A nanobody against an unannotated protein from an Actinomycetes bacterium

The surface this nanobody covers runs from the end of a helix, through a glycine-containing turn, along a short strand and into the start of another helix. It offers a mixture of hydrophobic side chains, charged groups and exposed backbone. The target is an unannotated protein from an Actinomycetes bacterium, and the sequence here may be just one domain of it.

Target: MELRQGPPQLGSSQVRGRGLLVAMTIEQIFDTLAVRLISENVSGLSLKINWHFTDMSGTADERWLLGLSHRTLYSVQGRNDEKAQATLTMARSTLISIIIQETTFLDEIGKGSIVIDGDATALLTIFGNLDAFPNSFNIVEP

Starting nanobody: DVQLQESGGGLVQAGGSLRLSCAASGSLRGFYYTGWWRQAPGKEREFVARISSDGSTYLADSVKGRFTISIDSAENTLALQMNRLKPEDTAVYYCFAFYYRYYWGQGTQVTVSS

A model of the two together, with the target as the first chain:
């Protein structure tokens, strides 16, 4: 028996997430992606992406490494890894817009808002294996 | 490997026009985007314009109304028509194609004298 899911819900609630994400640190933003990762789809993959956040210049958040290893997303503040498959130069505000589905990586690349040095396959692999229909993730306290 | 080669750069007076061309070794319609970036001496690269495979275009605010981007599918060339040129348009212009990564040309110099 096959399980089927309906199309994604793109109602107003998904647009309302900006305020929460704007208040988050970049580490917390990456943690929301880690929660969404479909780990069984990324078994055996080891991928790295460097991030340069242009609107965080002069802060500890200017550069980040986002990696995938052992079916887990991790992030390292201030790290630039020469073995990463790509380096993305973009605003943190642009990443927020992508996460709340106001835009896409492809659209922002086409506007010149994102510059990629290297191969975006790692980026697409990571973002292509996030839960496209996230269930409400509630922290349930006993 | 995709090879891109720009041509048509040169010296032009302010207010003048210039047309850049970019020849590609592979079909330009096979990319998500093709377009132009530019870099003035001592400055970071600046997005100029792109055209998508479906023909839709996007131009930077600094060049809207003055520049036009197009693809000639029969000749497999990308073009940038630059009108009402200003000294601030002086830069090396790089053709690009994007499909999961950027492919760059070697650049062509455009110099706009006042």
């Amino acid at each position: 028996m096959e399980l089927r899911q309906g199309p994604p819900q793109l109602g107003s609630s998904q647009v309302r997430g900006r305020g929460l994400l704007v208040a988050m640190t970049i580490e917390q933003i990456f943690d929301t992606l880690a929660v969404r990762l479909i780990s069984e789809n990324v078994s055996g993959l080891s991928l790295k992406i460097n991030w340069h956040f242009t609107d965080m210049s002069g802060t500890a958040d200017e550069r980040w490494l986002l990696g995938l290893s052992h079916r887990t997303l991790y992030s390292v503040q201030g790290r630039n890894d020469e073995k990463a498959q790509a380096t993305l130069t973009m605003a943190r505000s642009t990443l927020i817009s992508i996460i709340i589905q106001e835009t896409t990586f492809l659209d922002e690349i086409g506007k010149g808002s994102i510059v990629i040095d290297g191969d975006a396959t790692a980026l697409l692999t990571i973002f292509g294996n996030l839960d496209a229909f996230p269930n409400s993730f509630n922290i349930v306290e006993p | 490997d995709v090879q891109l080669q720009e041509s048509g750069g040169g010296l032009v007076q302010a207010g003048g026009s210039l047309r850049l061309s970019c020849a590609a070794s592979g079909s330009l319609r096979g990319f998500y985007y093709t377009g132009w970036w530019r870099q003035a001496p001592g400055k970071e690269r600046e997005f100029v314009a792109r055209i998508s495979s479906d023909g839709s275009t996007y131009l930077a605010d600094s060049v809207k109304g003055r520049f036009t981007i197009s693809i000639d599918s029969a000749e497999n060339t990308l073009a940038l028509q630059m009108n009402r040129l200003k000294p601030e348009d002086t830069a090396v212009y790089y053709c690009f194609a994007f499909y999961y990564r950027y492919y760059w040309g070697q650049g062509t110099q455009v110099t706009v004298s006042s």

All the structures and binding outcomes that follow are computed, and none has been measured. Residues are numbered sequentially along each chain, with no antibody numbering scheme. Each round changes the binder, starting from the best design so far, and is judged against that design.

1. What happens when CDR1 takes Y to T at position 32 and Y to I at position 33? Predicted affinity decreases sharply. Before the changes, the binder's Y32 rests against target L106, while its Y33 covers L106, I109 and G110 and hydrogen-bonds to the L106 backbone. Afterwards, no reliable binding arrangement emerges. The shorter side chains probably cannot cover the helix, though we cannot divide the blame between them.

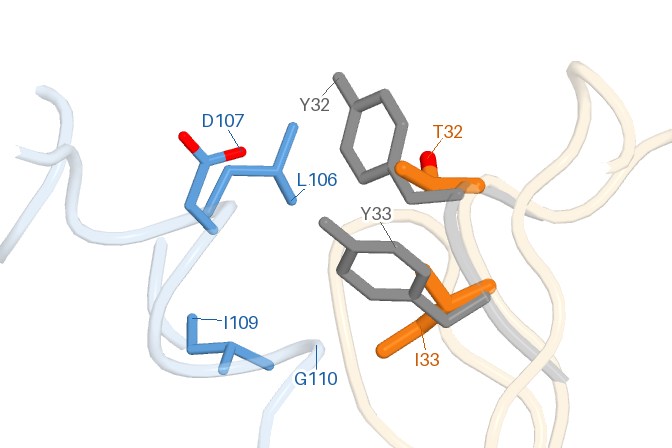
Y to T at position 32 and Y to I at position 33, overlaid on the earlier pose near target L106, I109 and G110, with old side chains gray, new ones orange and target residues blue. Here and below, any dashes link polar atoms that lie close in one sampled model; the text counts only contacts that most of the models share.

2. How about Y to N at position 33, together with R to K at position 101 in CDR3? Predicted affinity decreases steeply, and the binder's placement becomes uncertain. Asparagine can donate a hydrogen bond, but lacks the ring that Y33 lays over target L106 and I109. The binder's R101 only grazes target G118 and D119, and lysine keeps its charge, so position 33 is the likelier cause.

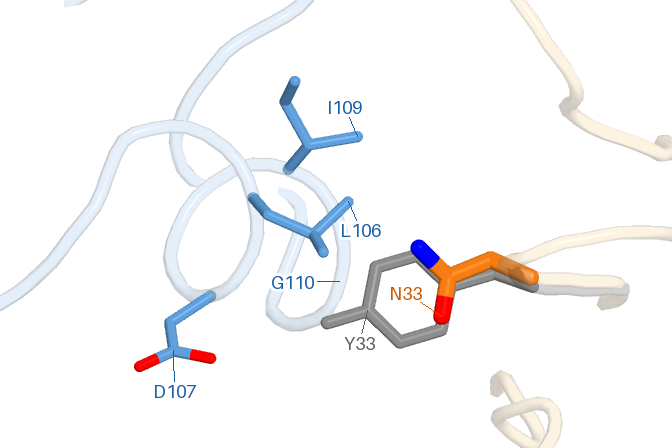
Y to N at position 33, overlaid on the earlier pose beside target L106, D107, I109 and G110.

3. What follows from R to K at position 50 in CDR2 and Y to L at position 100 in CDR3? The result is a large decrease in predicted affinity, with no dependable model of the complex. The binder's R50 had hydrogen-bonded to the backbone of target G110, which the shorter lysine may not reach. Its Y100 had touched target L124 and shared a backbone-to-backbone hydrogen bond with A120. Leucine could in principle keep that bond, but offers less surface. Either change could be responsible.

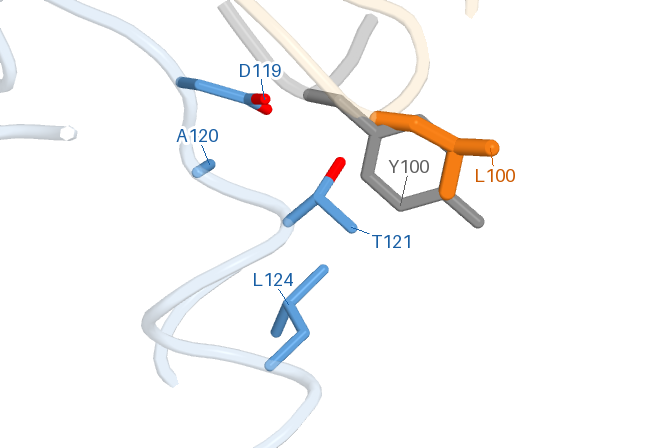
Y to L at position 100, with target D119, A120, T121 and L124.

4. What does Y to D at position 58, in CDR2, do by itself? Predicted affinity decreases greatly. The binder's Y58 lies against target K111, and although aspartate might seem a natural partner for lysine, the variant finds no convincing position on the target. Lysine has a long hydrocarbon stem beneath its charge, and a ring lying along that stem appears to be worth more here than an opposite charge.

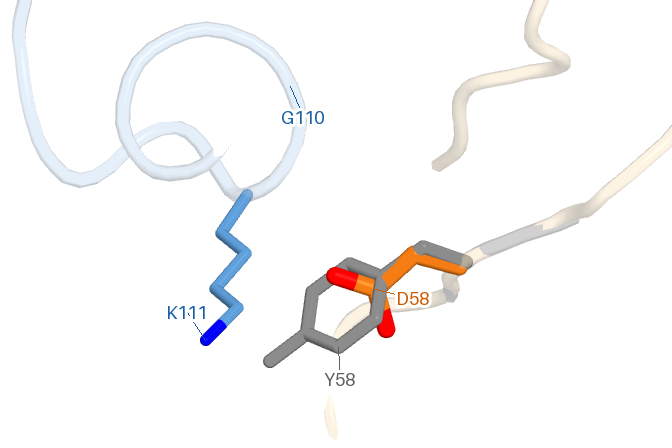
Y to D at position 58, overlaid on the earlier pose next to target G110 and K111.

5. And Y to R at position 58, paired with R to K at position 101? Here too, predicted affinity decreases by a wide margin, and the docking is unreliable. Arginine replaces the ring beside target K111 with a positive charge that may repel it. The change at 101 alters only a glancing contact with target G118 and D119, but we never see its effect alone.

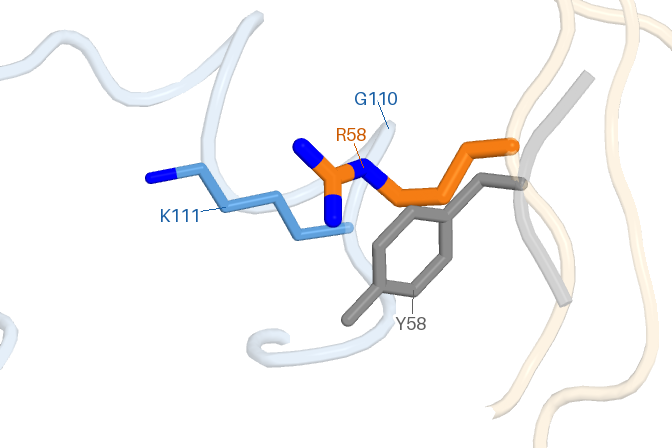
Y to R at position 58, with target G110 and K111.

6. What comes of F to R at position 98, in CDR3? This single change decreases predicted affinity severely. The binder's F98 sits among target L106, I109 and I116, a hydrophobic patch joining helix and strand. With arginine there, the complex no longer takes a definite shape. The likely reason is the cost of burying a charge among side chains that cannot compensate for it.

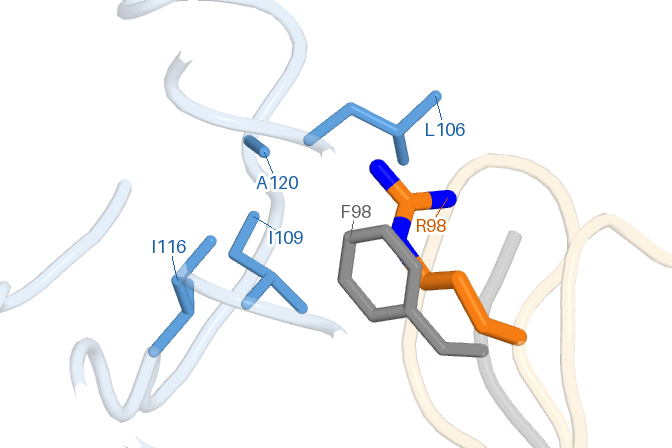
F to R at position 98, overlaid on the earlier pose among target L106, I109, I116 and A120.

7. How does the binder respond to R to Y at position 50 and F to W at position 98? Its predicted affinity decreases sharply, and its position on the target is left unresolved. Tryptophan is hydrophobic, but may be too bulky for the space F98 fills among target L106, I109 and I116. Tyrosine, meanwhile, removes the arginine that bonded to the target's G110 backbone. The two effects cannot be separated.

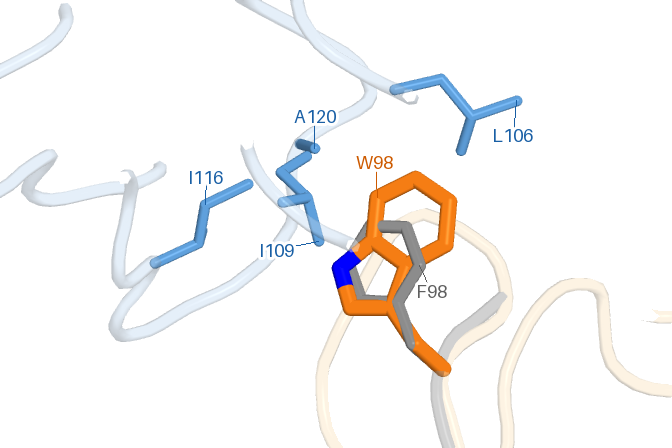
F to W at position 98, overlaid on the earlier pose among target L106, I109, I116 and A120.

8. What if CDR3 takes Y to N at position 100 and Y to L at position 102? We get a large decrease in predicted affinity and no trustworthy arrangement. The binder gives up the ring of Y100, beside target A120 and L124, and that of Y102, against target I116. Losing both may leave the loop poorly seated, but this does not show that each position needs a ring.

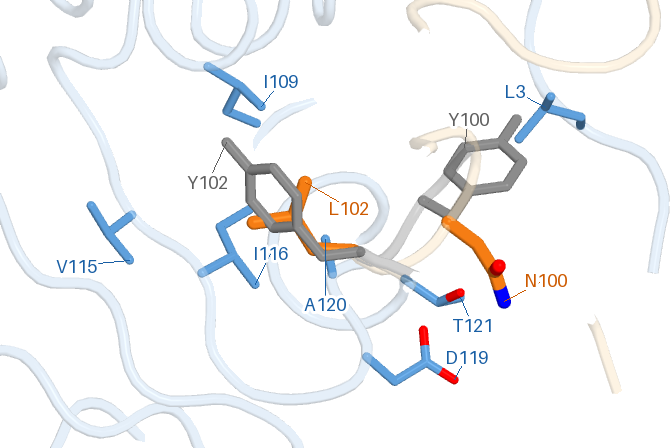
Y to N at position 100 and Y to L at position 102, near target I109, I116, A120 and T121.

9. What is the effect of F to Y at position 31, in CDR1? Predicted affinity increases, and this becomes the best design so far. Neither residue makes a lasting contact with the target, and elsewhere the binder's F98 loses touch with target L106, so the contacts do not explain the gain. The added hydroxyl might influence how the loop sits, but that is conjecture.

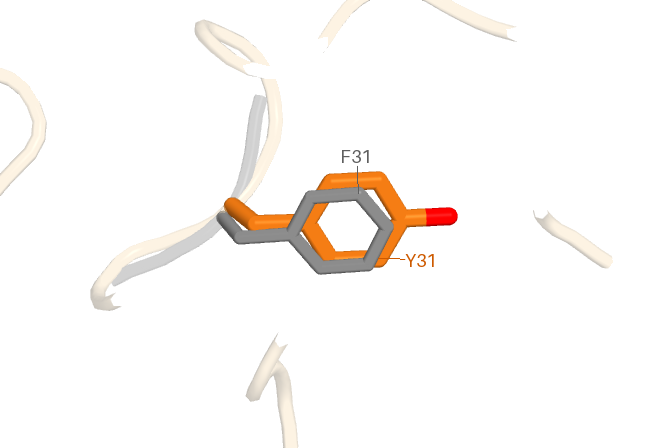
F to Y at position 31, with no target residue near enough to be drawn.

10. With Y31 carried forward, what do Y to V at position 58 and Y to R at position 99 bring? They bring a steep decrease in predicted affinity, and the binder cannot be placed with any assurance. Position 99, in CDR3, had no consistent target contact, whereas Y58 lay along target K111. Valine is hydrophobic but short, so suspicion falls on position 58, in keeping with round 4.

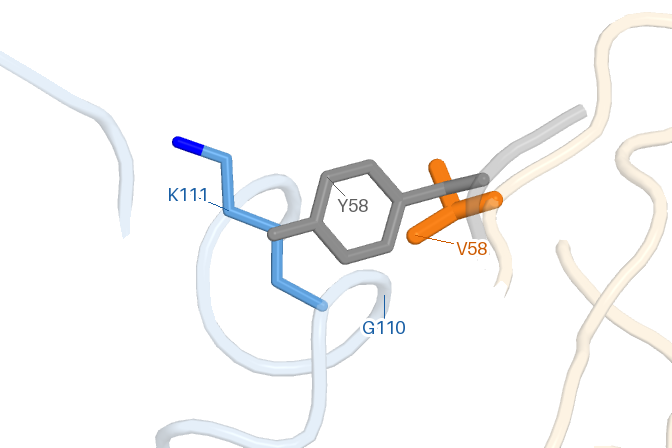
Y to V at position 58, with target G110 and K111.

11. Where do S to N at position 53, in CDR2, and Y to S at position 102 take us? Predicted affinity increases, and both changes enter the best design so far. Position 53 has no regular target contact before or after. The binder's Y102 had been only brushing target I109, I114 and I116. Serine nestles against I116, hydrogen-bonds to the backbone of I116 and G118, and adds a backbone-to-backbone bond with G118. Elsewhere, the binder's framework R45 gains a salt bridge to target D117, its F98 reaches A120 and its Y100 meets T121. A small polar residue plausibly lets CDR3 settle against the strand, although the pairing prevents us from crediting serine alone.

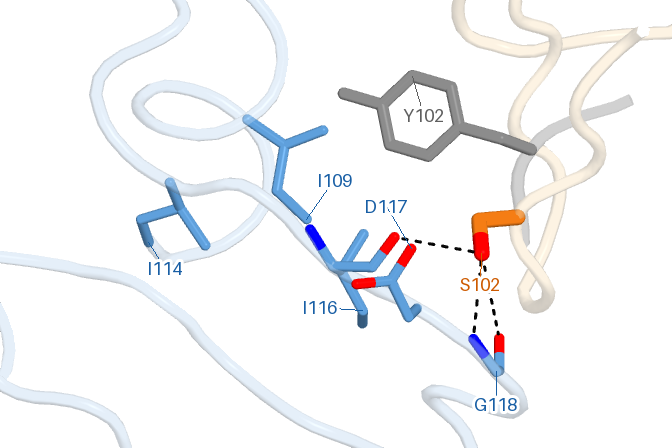
Y to S at position 102, with target I109, I114, I116, D117 and G118.

12. What about Y to H at position 32 with Y to W at position 58? Predicted affinity decreases heavily, and no clear binding mode remains. Both new residues are aromatic, but histidine is smaller and more polar than the tyrosine against target L106, and tryptophan is broader than the one against K111. At one or both sites, simply having a ring seems not to be enough.

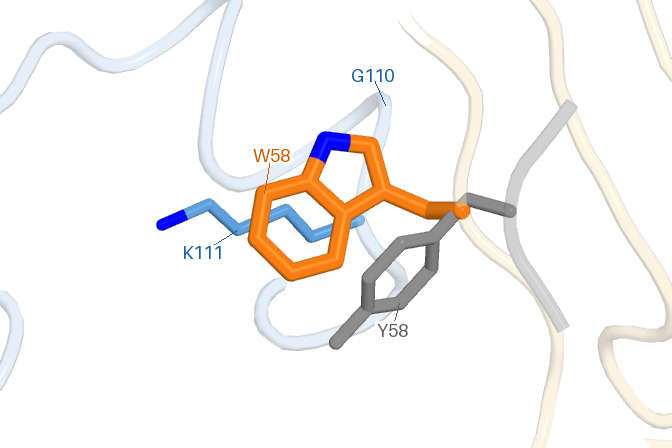
Y to W at position 58, with target G110 and K111.

13. How do N to D at position 53 and Y to K at position 99 fare? Predicted affinity increases, and the best design so far now carries both. Neither position holds a contact with the target, before or after. The binder's R50 stops pressing against target G110 but keeps its hydrogen bond to that backbone. The contacts leave this gain unexplained, and we cannot say which new charge matters.

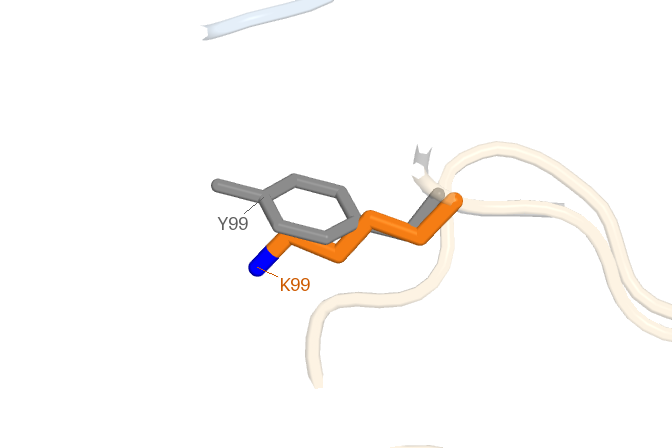
Y to K at position 99, with no target residue near enough to be drawn.

14. What results from R to W at position 50 and S to G at position 102? A large decrease in predicted affinity results, with the complex poorly defined. Tryptophan is unlikely to reproduce the arginine's bond to the target's G110 backbone. Glycine lacks the hydroxyl that serine offers the backbone of target I116 and G118, and may also loosen CDR3. Either loss could contribute.

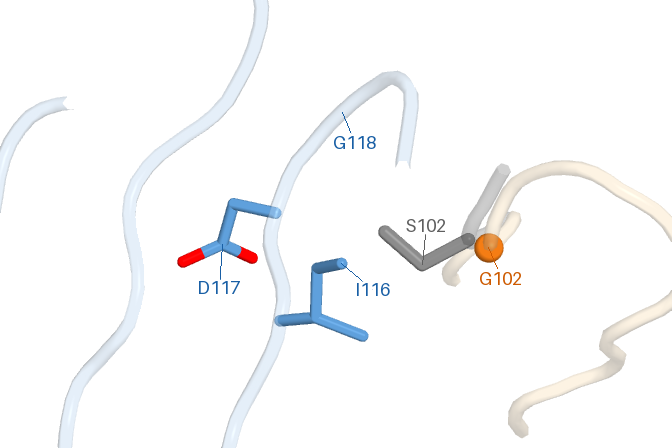
S to G at position 102, overlaid on the earlier pose beside target I116, D117 and G118.

15. What happens with Y to F at position 31 and S to F at position 102? Predicted affinity is essentially unchanged, so we keep Y31 and S102. Position 31 still has no settled contact. Phenylalanine at 102 trades serine's hydrogen bonds for hydrophobic contact with target I109, V115 and I116. The binder's R50 again presses on target G110, while its F98, Y100 and R101 lose contact with A120, P142 and D119 respectively. Position 102 apparently has more than one way to engage the strand, though the change at 31 clouds the comparison.

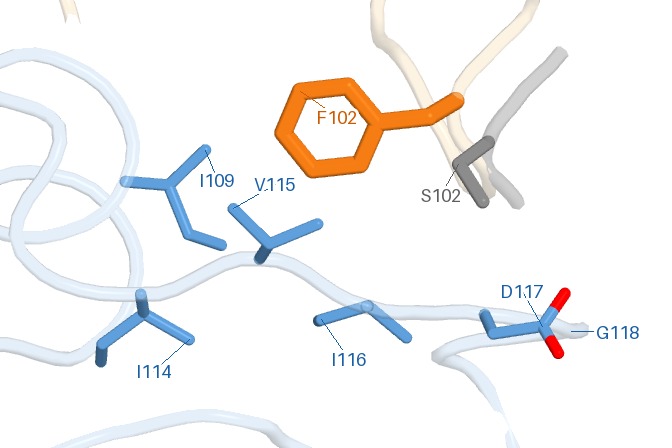
S to F at position 102, with target I109 and the stretch from I114 to G118.

16. How does CDR1 take to Y to W at position 32 and Y to H at position 33? Predicted affinity decreases sharply. By now the binder's Y32 touches target L106, I139 and V140 and hydrogen-bonds to the V140 backbone, and tryptophan keeps only L106. Histidine preserves the contacts of Y33 and even adds a bond to the target's G110 backbone. But the binder shifts: its R45 loses the salt bridge to D117, and its Y100 leaves T121 and P142 for L124. Its F47 and R50 gain contact with G110, yet these gains near the helix seem not to repay the losses at the strand and tail.

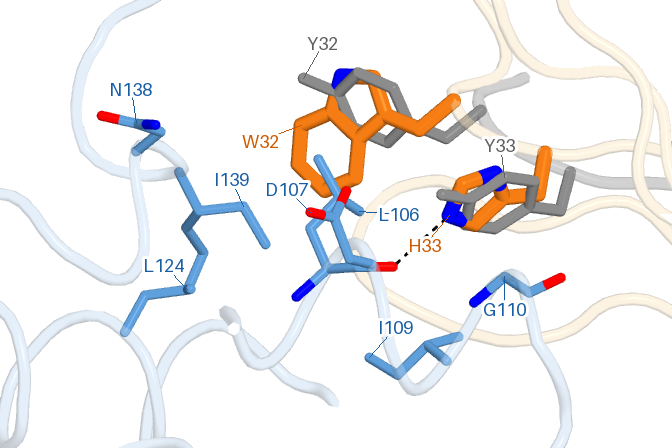
Y to W at position 32 and Y to H at position 33, near target L106, I109, G110 and I139.

17. And Y to W at position 32 combined with F to Q at position 98? Again predicted affinity decreases greatly, this time without a credible bound structure. Tryptophan lacks the hydroxyl that Y32 presents to the target's V140 backbone. Glutamine puts a polar amide where F98 met target L106, I109, I116 and A120. Both are plausible liabilities, and neither is isolated.

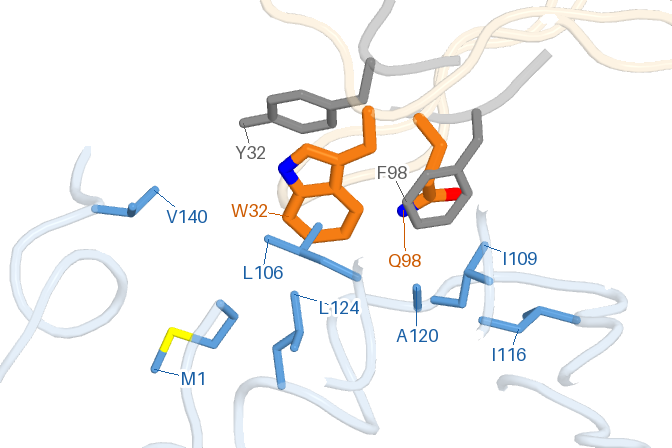
Y to W at position 32 and F to Q at position 98, near target L106, I109, I116, A120 and V140.

18. What do Y to M at position 33 and R to L at position 50 do? They decrease predicted affinity by a large amount and leave the binder's placement in doubt. The old side chains hydrogen-bonded to the target backbone, Y33 at L106 and R50 at G110, and neither new side chain can donate such a bond. Hydrophobic bulk alone probably does not satisfy this end of the helix.

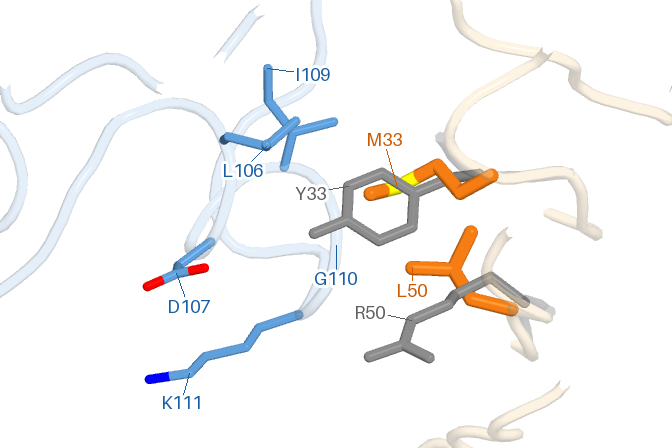
Y to M at position 33 and R to L at position 50, overlaid on the earlier pose near target L106, I109, G110 and K111.

The best design overall comes from round 13 and differs from the start by Y31, D53, K99 and S102. Its predicted affinity is far higher than the starting nanobody's, and its interface is modelled with confidence.

Final nanobody: DVQLQESGGGLVQAGGSLRLSCAASGSLRGYYYTGWWRQAPGKEREFVARISDDGSTYLADSVKGRFTISIDSAENTLALQMNRLKPEDTAVYYCFAFKYRSYWGQGTQVTVSS

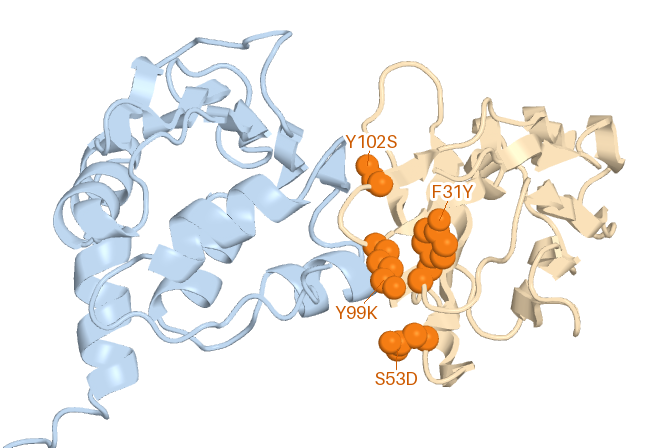
The whole final complex, with the target pale blue, the binder pale orange and the side chains that differ from the start as orange spheres.

So what does this target want from a binder? At the helix, the predictions favor Y33 over target L106, I109 and G110, R50 bonding to the G110 backbone, Y58 along K111, and Y32 linking L106 to the tail at V140. They favor F98 in the hydrophobic patch around I109 and I116, and Y100 beside A120, T121 and P142. Of these positions, only 58 and 98 are tested alone, so the case for the others rests on paired changes.

Along the strand, the favored design uses S102 to bond with the backbone of target I116 and G118, though phenylalanine there fares about as well alongside F31. The framework, never changed, also takes part: the binder's W37, R45 and W104 meet target V115, its R45 and W104 engage D117, and its F47 lies against K111 and G112. Y31 and the pairing of D53 with K99 are favored too, for reasons the contacts do not reveal.

The predictions argue against a charged or polar side chain at 98, against trading the ring at 58 for a charge, and against assuming that another aromatic residue can stand in for the tyrosines facing the helix.